# Reading a minibinder's interface with a bacterial enzyme

The surface this binder covers is a helical stretch and its neighbouring loops, where small nonpolar side chains lie among polar and charged ones. It belongs to bacterial 2-C-methyl-D-erythritol 2,4-cyclodiphosphate synthase. The 81-residue binder meets it mainly with a beta sheet and its second helix.

Target sequence: MTIGLRVGQGFDVHALQEGRPLILGGVTIAHTHGLLGHSDADALLHAITDAILGAAALGDIGRLFPDTDPAFKGSDSRVLLREAYRRVREAGWQVVNVDATIHAQAPKIMPYAAAMVSNIAADLQLDPGCVNVKGKTNEHLGYLGRKEGIAATAVALLARQ

Starting binder: QLLFAEDDFIAVAVIEDDEVYISVFAGDSVSDDEVERRTKEVVRRAKKKYKDMKIHLVIQKQAKKHLDRFRARFAAQIENQ

Predicted starting complex, target first:
Amino acid sequence: MTIGLRVGQGFDVHALQEGRPLILGGVTIAHTHGLLGHSDADALLHAITDAILGAAALGDIGRLFPDTDPAFKGSDSRVLLREAYRRVREAGWQVVNVDATIHAQAPKIMPYAAAMVSNIAADLQLDPGCVNVKGKTNEHLGYLGRKEGIAATAVALLARQ
Amino acid sequence: QLLFAEDDFIAVAVIEDDEVYISVFAGDSVSDDEVERRTKEVVRRAKKKYKDMKIHLVIQKQAKKHLDRFRARFAAQIENQ
């Protein structure tokens, strides 16, 4: 008998640039710098999207939503997350829980975590108690510690429907 | 650190390094004008309670059923304090 559980993980990183909006977990955070990318550069939602796709063996965000596909051009990352989850559900899986970390030397993340959890839980049709978001500095070490970028990691557990 | 709670509008505050971070969660059915009015009241209460602290504000729109789940989570946390 096969256990009907799957685990997936995701990672994403974007460079910080002065004057761009900072969007993480669907929350626009007032800050001097924001994240570079072809999209809204929401590193947290991208990592979560990769985690649920990986757990379902459906590839990654780039495979499902290539830059050349006009169907999702200009879509924010919450739209992409919801579409990815729709495909995960079509494959016979549902999300049990998500645990995620934002690696940022600045700004402080934890004051915004409840808003991020609310967005993620809504998009994944979860009780907020099934979503956790953590902030970690890089202790001033490396490119994350020098505030050159922000990274996110995520783990998702799926259960067969 | 619940500052405001009604069926379709919730505001919570977190204090970090002597600054106030307010997250507002409003139901999809609440008009933009009403969100603005209630948010101004929340900010007024926060300024009175946390005198001279810098206030940060974010606003999220959510379906009512997700607000109910979110409210229940905060209620449970308060009772366990």

Every structure and binding change here is a computer prediction, not an observation. Each candidate is built from and compared with the working design, the best so far. Replacements always refer to the binder.

## 1. F25P and F74N

F25, on the third strand, rests against target A114, A115 and S118, while F74, on the second helix, makes no lasting target contact. Do F25P and F74N give a stronger binder, a weaker one or no change?

Prediction: A much weaker binder.

No reliable bound arrangement emerges. Proline removes both a broad ring and a backbone hydrogen-bond donor, so it may damage interface and sheet together.

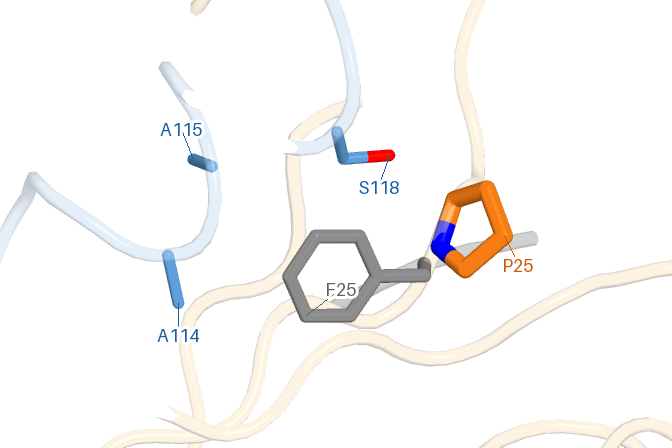
F25P near target A114, A115 and S118, with old side chains gray, new ones orange and target residues blue. In every panel, a dashed line is a polar contact in that particular model; the text follows the consensus of the predictions, so the two can differ.

## 2. E16V, F25V and Q60N

E16, on the second strand, touches target P111 and forms a salt bridge with K108. F25 covers the target helix, and fourth-strand Q60 touches A115 and hydrogen-bonds to N119. How do E16V, F25V and Q60N affect recognition?

Prediction: Recognition suffers badly.

The model cannot place this candidate with confidence. Every side chain gets shorter and a charge disappears, so several contacts may fail at once.

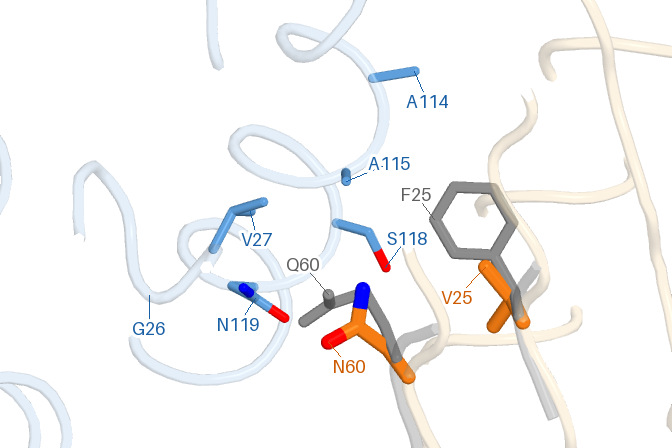
Q60N and F25V, overlaid on the earlier pose, near target A115, S118 and N119.

## 3. V12L and S23L

In the sheet, V12 has no regular target partner and S23 only grazes target P111 and A115. Is a colleague right to expect poorer binding from V12L and S23L?

Prediction: No, binding is comparable.

L12 stays out of contact, and L23 merely brushes target P111, A114 and A115. The binder loses E16's salt bridge and Q60's packing on A115 without evident cost. The starting design stays.

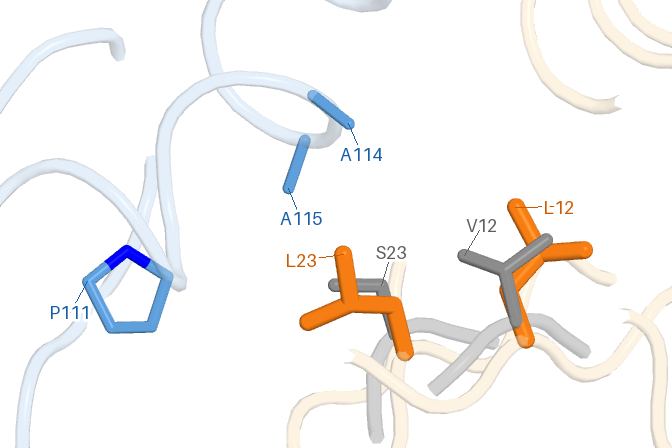
S23L and V12L with target P111, A114 and A115.

## 4. E16Y and S23A

E16 pairs with target K108 and touches P111, whose edge S23 also skims. Hypothetically, would the binder hold its target more or less tightly with E16Y and S23A?

Prediction: Far less tightly.

No convincing complex forms. Tyrosine lacks glutamate's charge, but the previous candidate tolerates losing the salt bridge, so the ring's bulk or S23A may also matter.

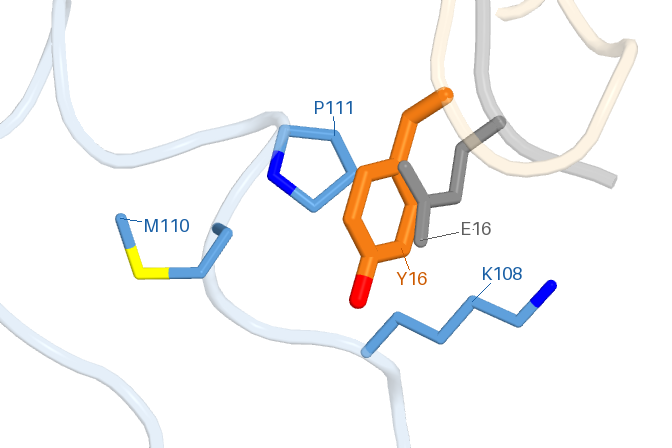
E16Y beside target K108, M110 and P111.

## 5. A5I and Q62H

First-strand A5 has no steady target contact, while Q62, on the fourth strand, hydrogen-bonds to target S118 and N119. Do A5I and Q62H count as a gain of binding?

Prediction: No, they lose a great deal.

The binder's placement becomes uncertain. Histidine may not reproduce glutamine's hydrogen bonds, or the larger I5 may disturb the fold.

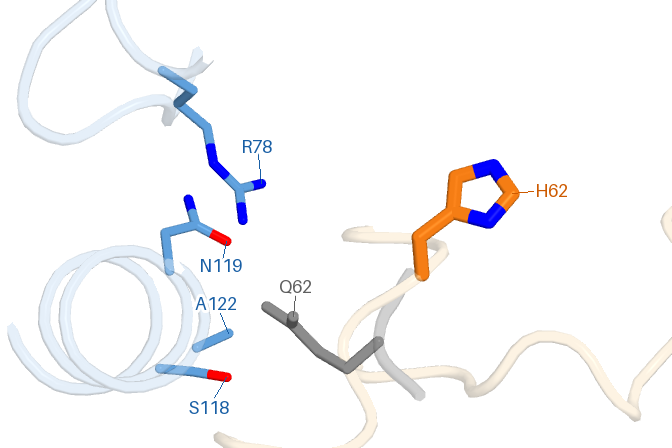
Q62H, overlaid on the earlier pose, near target S118, N119 and A122.

## 6. F70L and R73Q

From the second helix, F70 lies against target A114, S118 and P128, and R73 also leans on P128. Where do F70L and R73Q belong: stronger, weaker or unchanged?

Prediction: Much weaker.

The model finds no dependable fit. Both side chains shrink, probably leaving target P128 poorly covered.

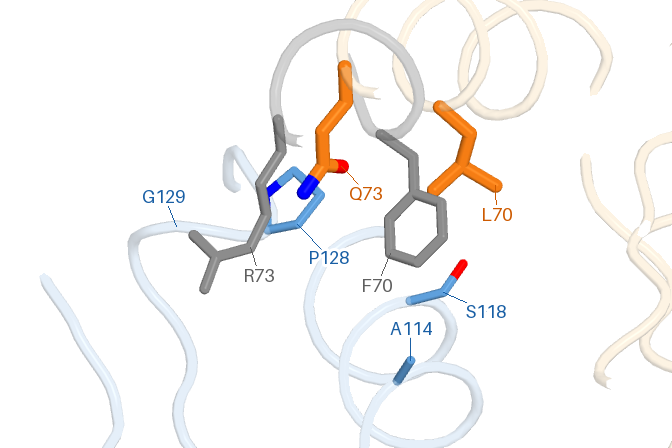
F70L and R73Q with target A114, S118 and P128.

## 7. F25H and R69Y

F25 sits over target A114, A115 and S118, and second-helix R69 touches P128. What happens to recognition with F25H and R69Y?

Prediction: It suffers severely.

No trustworthy pose results. Histidine's polar ring may be a poor partner for the target's alanines, though R69Y could share the blame.

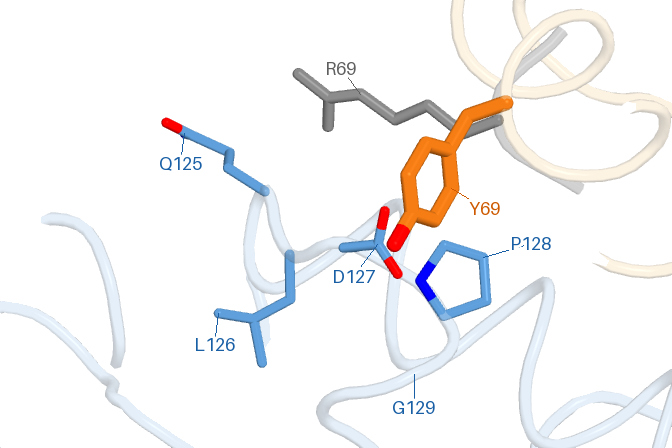
R69Y, overlaid on the earlier pose, near target Q125, D127 and P128.

## 8. E41R, Q62F and R73Y

First-helix E41 has no regular target partner, Q62 hydrogen-bonds to target S118 and N119, and R73 touches P128. Is it true that E41R, Q62F and R73Y weaken binding?

Prediction: No, this candidate binds far more strongly.

F62 settles against target S118, N119 and A122, while Y73 covers P128 and G129. Binder Q60 gains a hydrogen bond to the backbone of target A115, and R41 remains out of contact. Broad rings plausibly suit this patch of small residues, though no replacement is tested alone. All three enter the working design.

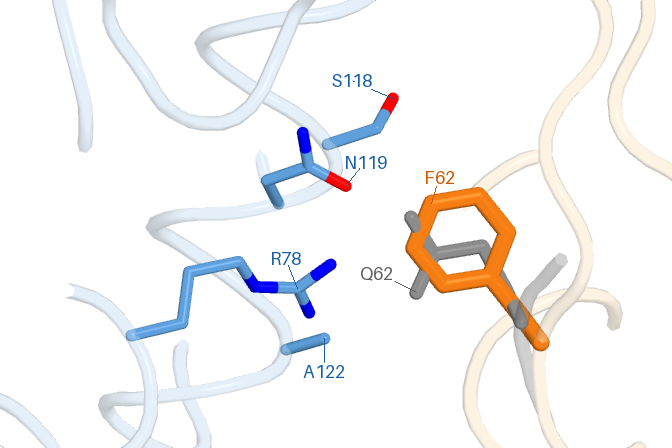
Q62F against target S118, N119 and A122.

## 9. A13E, F62H and H66S

Second-strand A13 has no lasting target contact. F62 covers target S118, N119 and A122, and second-helix H66 also meets A122. Would A13E, F62H and H66S help or hurt?

Prediction: They hurt greatly.

The binder shifts, and E16 loses its salt bridge. H62 only skims target G26 and N119, S66 just reaches S118, and E13 finds no partner. Smaller, polar side chains probably give up useful packing around A122.

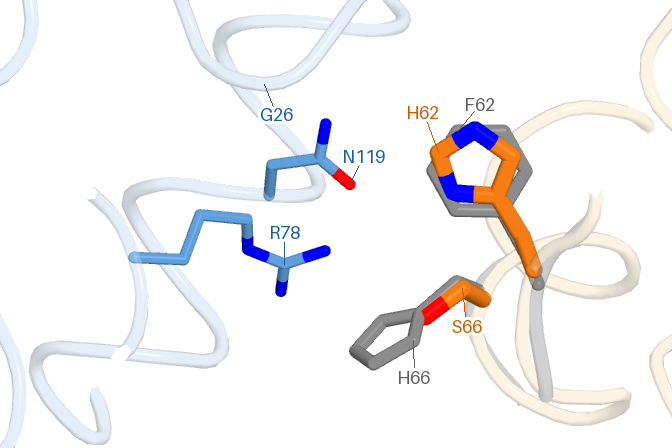
F62H and H66S near target G26, R78 and N119, with the earlier binder superimposed.

## 10. Q60E, F62I and R69K

Q60 hydrogen-bonds to target N119 and the A115 backbone, F62 lies alongside it, and R69 now just brushes target Q125 through P128. Is the candidate with Q60E, F62I and R69K a gain-of-binding variant?

Prediction: No, it loses binding heavily.

Its position on the target is unresolved. Glutamate cannot donate hydrogen bonds as glutamine does, and isoleucine lacks a flat face. Either could explain the loss.

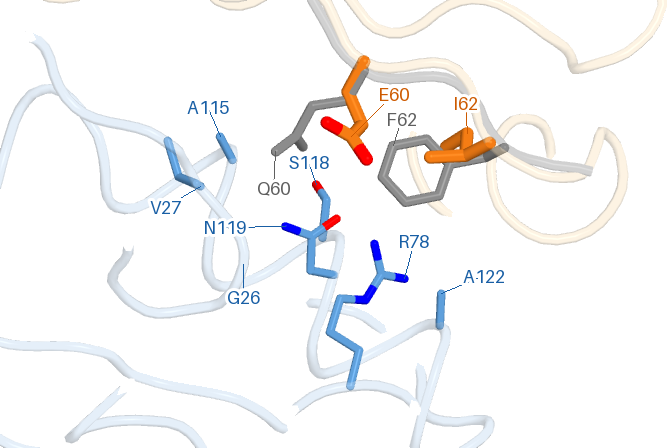
Q60E and F62I, overlaid on the earlier pose, near target A115, N119 and A122.

## 11. F25M and Y73H

F25 spans target A114, A115 and S118, and Y73 covers P128 and G129. Do F25M and Y73H leave the binder stronger, weaker or the same?

Prediction: Weaker.

M25 keeps only target S118, and H73 only P128. Binder F74 picks up target A114, but binder V14 loses its contact with P111. The larger rings seem to cover this surface more fully.

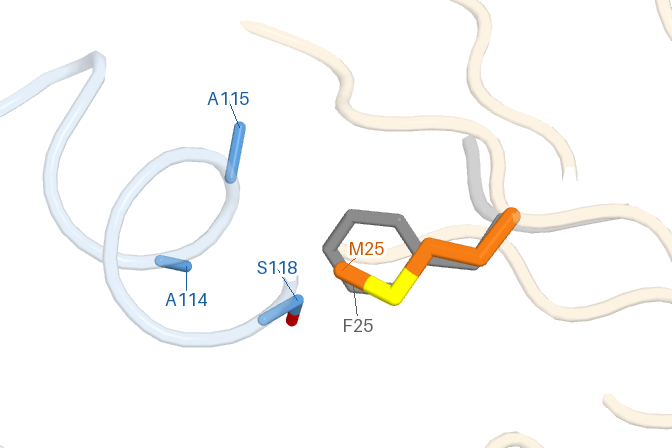
F25M over target A114, A115 and S118.

## 12. V58I and A76R

Fourth-strand V58 touches target V27 and Y112, while second-helix A76 has no steady partner. How does recognition respond to V58I and A76R?

Prediction: Recognition improves.

I58 keeps target Y112 but not V27, and R76 forms a salt bridge with target D127. That charge pair is the likelier explanation, although the replacements are not separated. Both are carried forward.

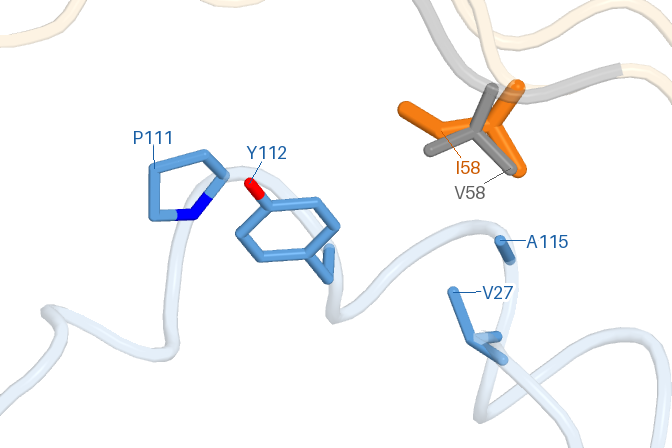
V58I among target V27, P111, Y112 and A115.

## 13. A13E and F74Y

A13 makes no regular target contact, and F74 grazes target A114. Suppose a colleague expects A13E and F74Y to weaken binding: do you agree?

Prediction: No, this candidate binds more strongly.

E13 stays out of contact and Y74 still only grazes A114, while binder R69 now rests on target Q125. These contacts do not clearly explain the gain, but it suggests A13E was not the main problem in candidate 9. Both replacements join the working design.

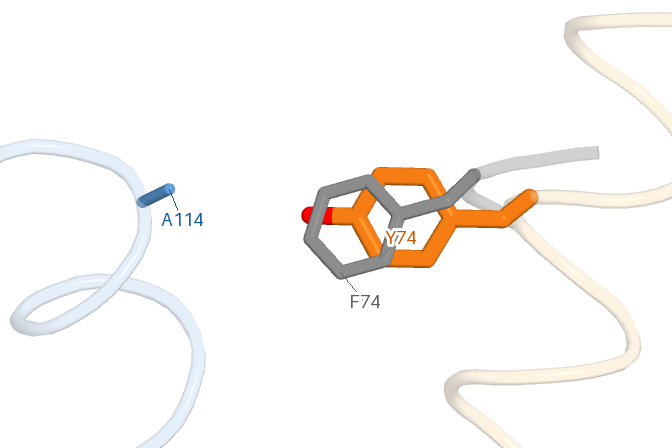
F74Y beside target A114.

## 14. E16D, Y21F and Y73D

E16 pairs with target K108, third-strand Y21 rests on P111 and Y112, and Y73 covers P128 and G129. Would E16D, Y21F and Y73D tighten or loosen the binder's grip?

Prediction: They loosen it greatly.

No credible docking remains. D73 removes a ring and puts negative charge near target D127, a plausible cause, though the shorter D16 and the lost Y21 hydroxyl may contribute.

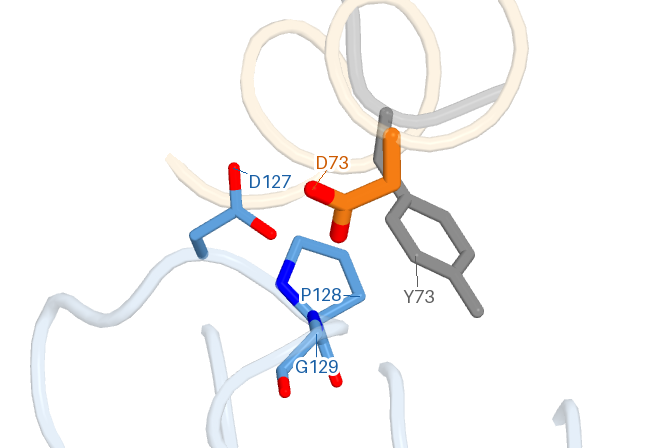
Y73D, overlaid on the earlier pose, near target D127, P128 and G129.

## 15. F25L and I58P

F25 lies across target A114, A115 and S118, and I58 meets Y112. Should F25L and I58P be considered a gain?

Prediction: No, binding falls sharply.

The model gives no firm placement. Proline probably disrupts the fourth strand, so the cost of leucine alone is unclear.

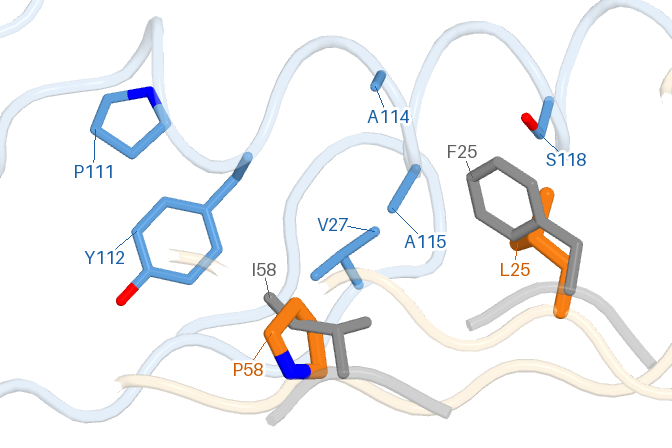
F25L and I58P near target Y112, A114, A115 and S118.

## 16. L2V and M53F

Neither first-strand L2 nor loop residue M53 holds a target contact. Which bin takes L2V and M53F: stronger, weaker or no change?

Prediction: Essentially no change.

Both stay off the interface. Elsewhere, binder F70 gains target A122 and Y73 gains D127, while binder D17 stops packing on K108. Neither replacement is kept.

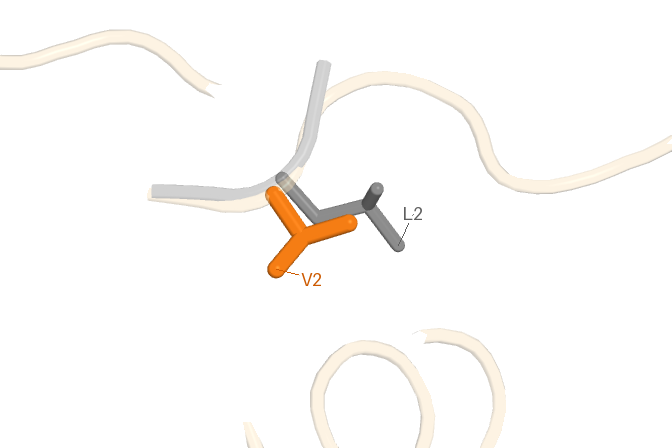
L2V, with no target residue near enough to draw.

## What this target wants

The best design is candidate 13, carrying A13E, E41R, V58I, Q62F, R73Y, F74Y and A76R. It is predicted to bind far better than the start, with a confidently modelled interface.

Final binder: QLLFAEDDFIAVEVIEDDEVYISVFAGDSVSDDEVERRTKRVVRRAKKKYKDMKIHLIIQKFAKKHLDRFRAYYARQIENQ

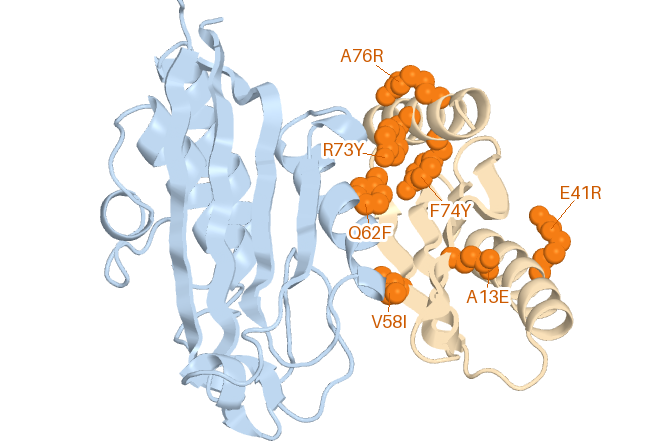
The final complex, with the target pale blue, the binder pale orange and changed side chains as orange spheres.

The predictions favor broad aromatic side chains over the target's small residues: binder F25 on A114, A115 and S118, F62 on S118 and A122, F70 on S118 and P128, and Y73 on P128 and G129. Binder V14, Y21 and I58 supply nonpolar cover around target P111 and Y112, with H66 on A122 and R69 on Q125.

The favored polar pattern is a neutral amide at binder Q60, bonding to target N119 and the A115 backbone, with complementary charges at the edges: binder E16 and D17 for target K108, and binder R76 for target D127.

Since replacements always come in groups, each warning is an inference. The predictions argue against strand prolines, histidine at binder position 62, an acid at 60 or 73, and shrinking the interface rings, especially F25, whose every replacement appears in a candidate predicted to be weaker.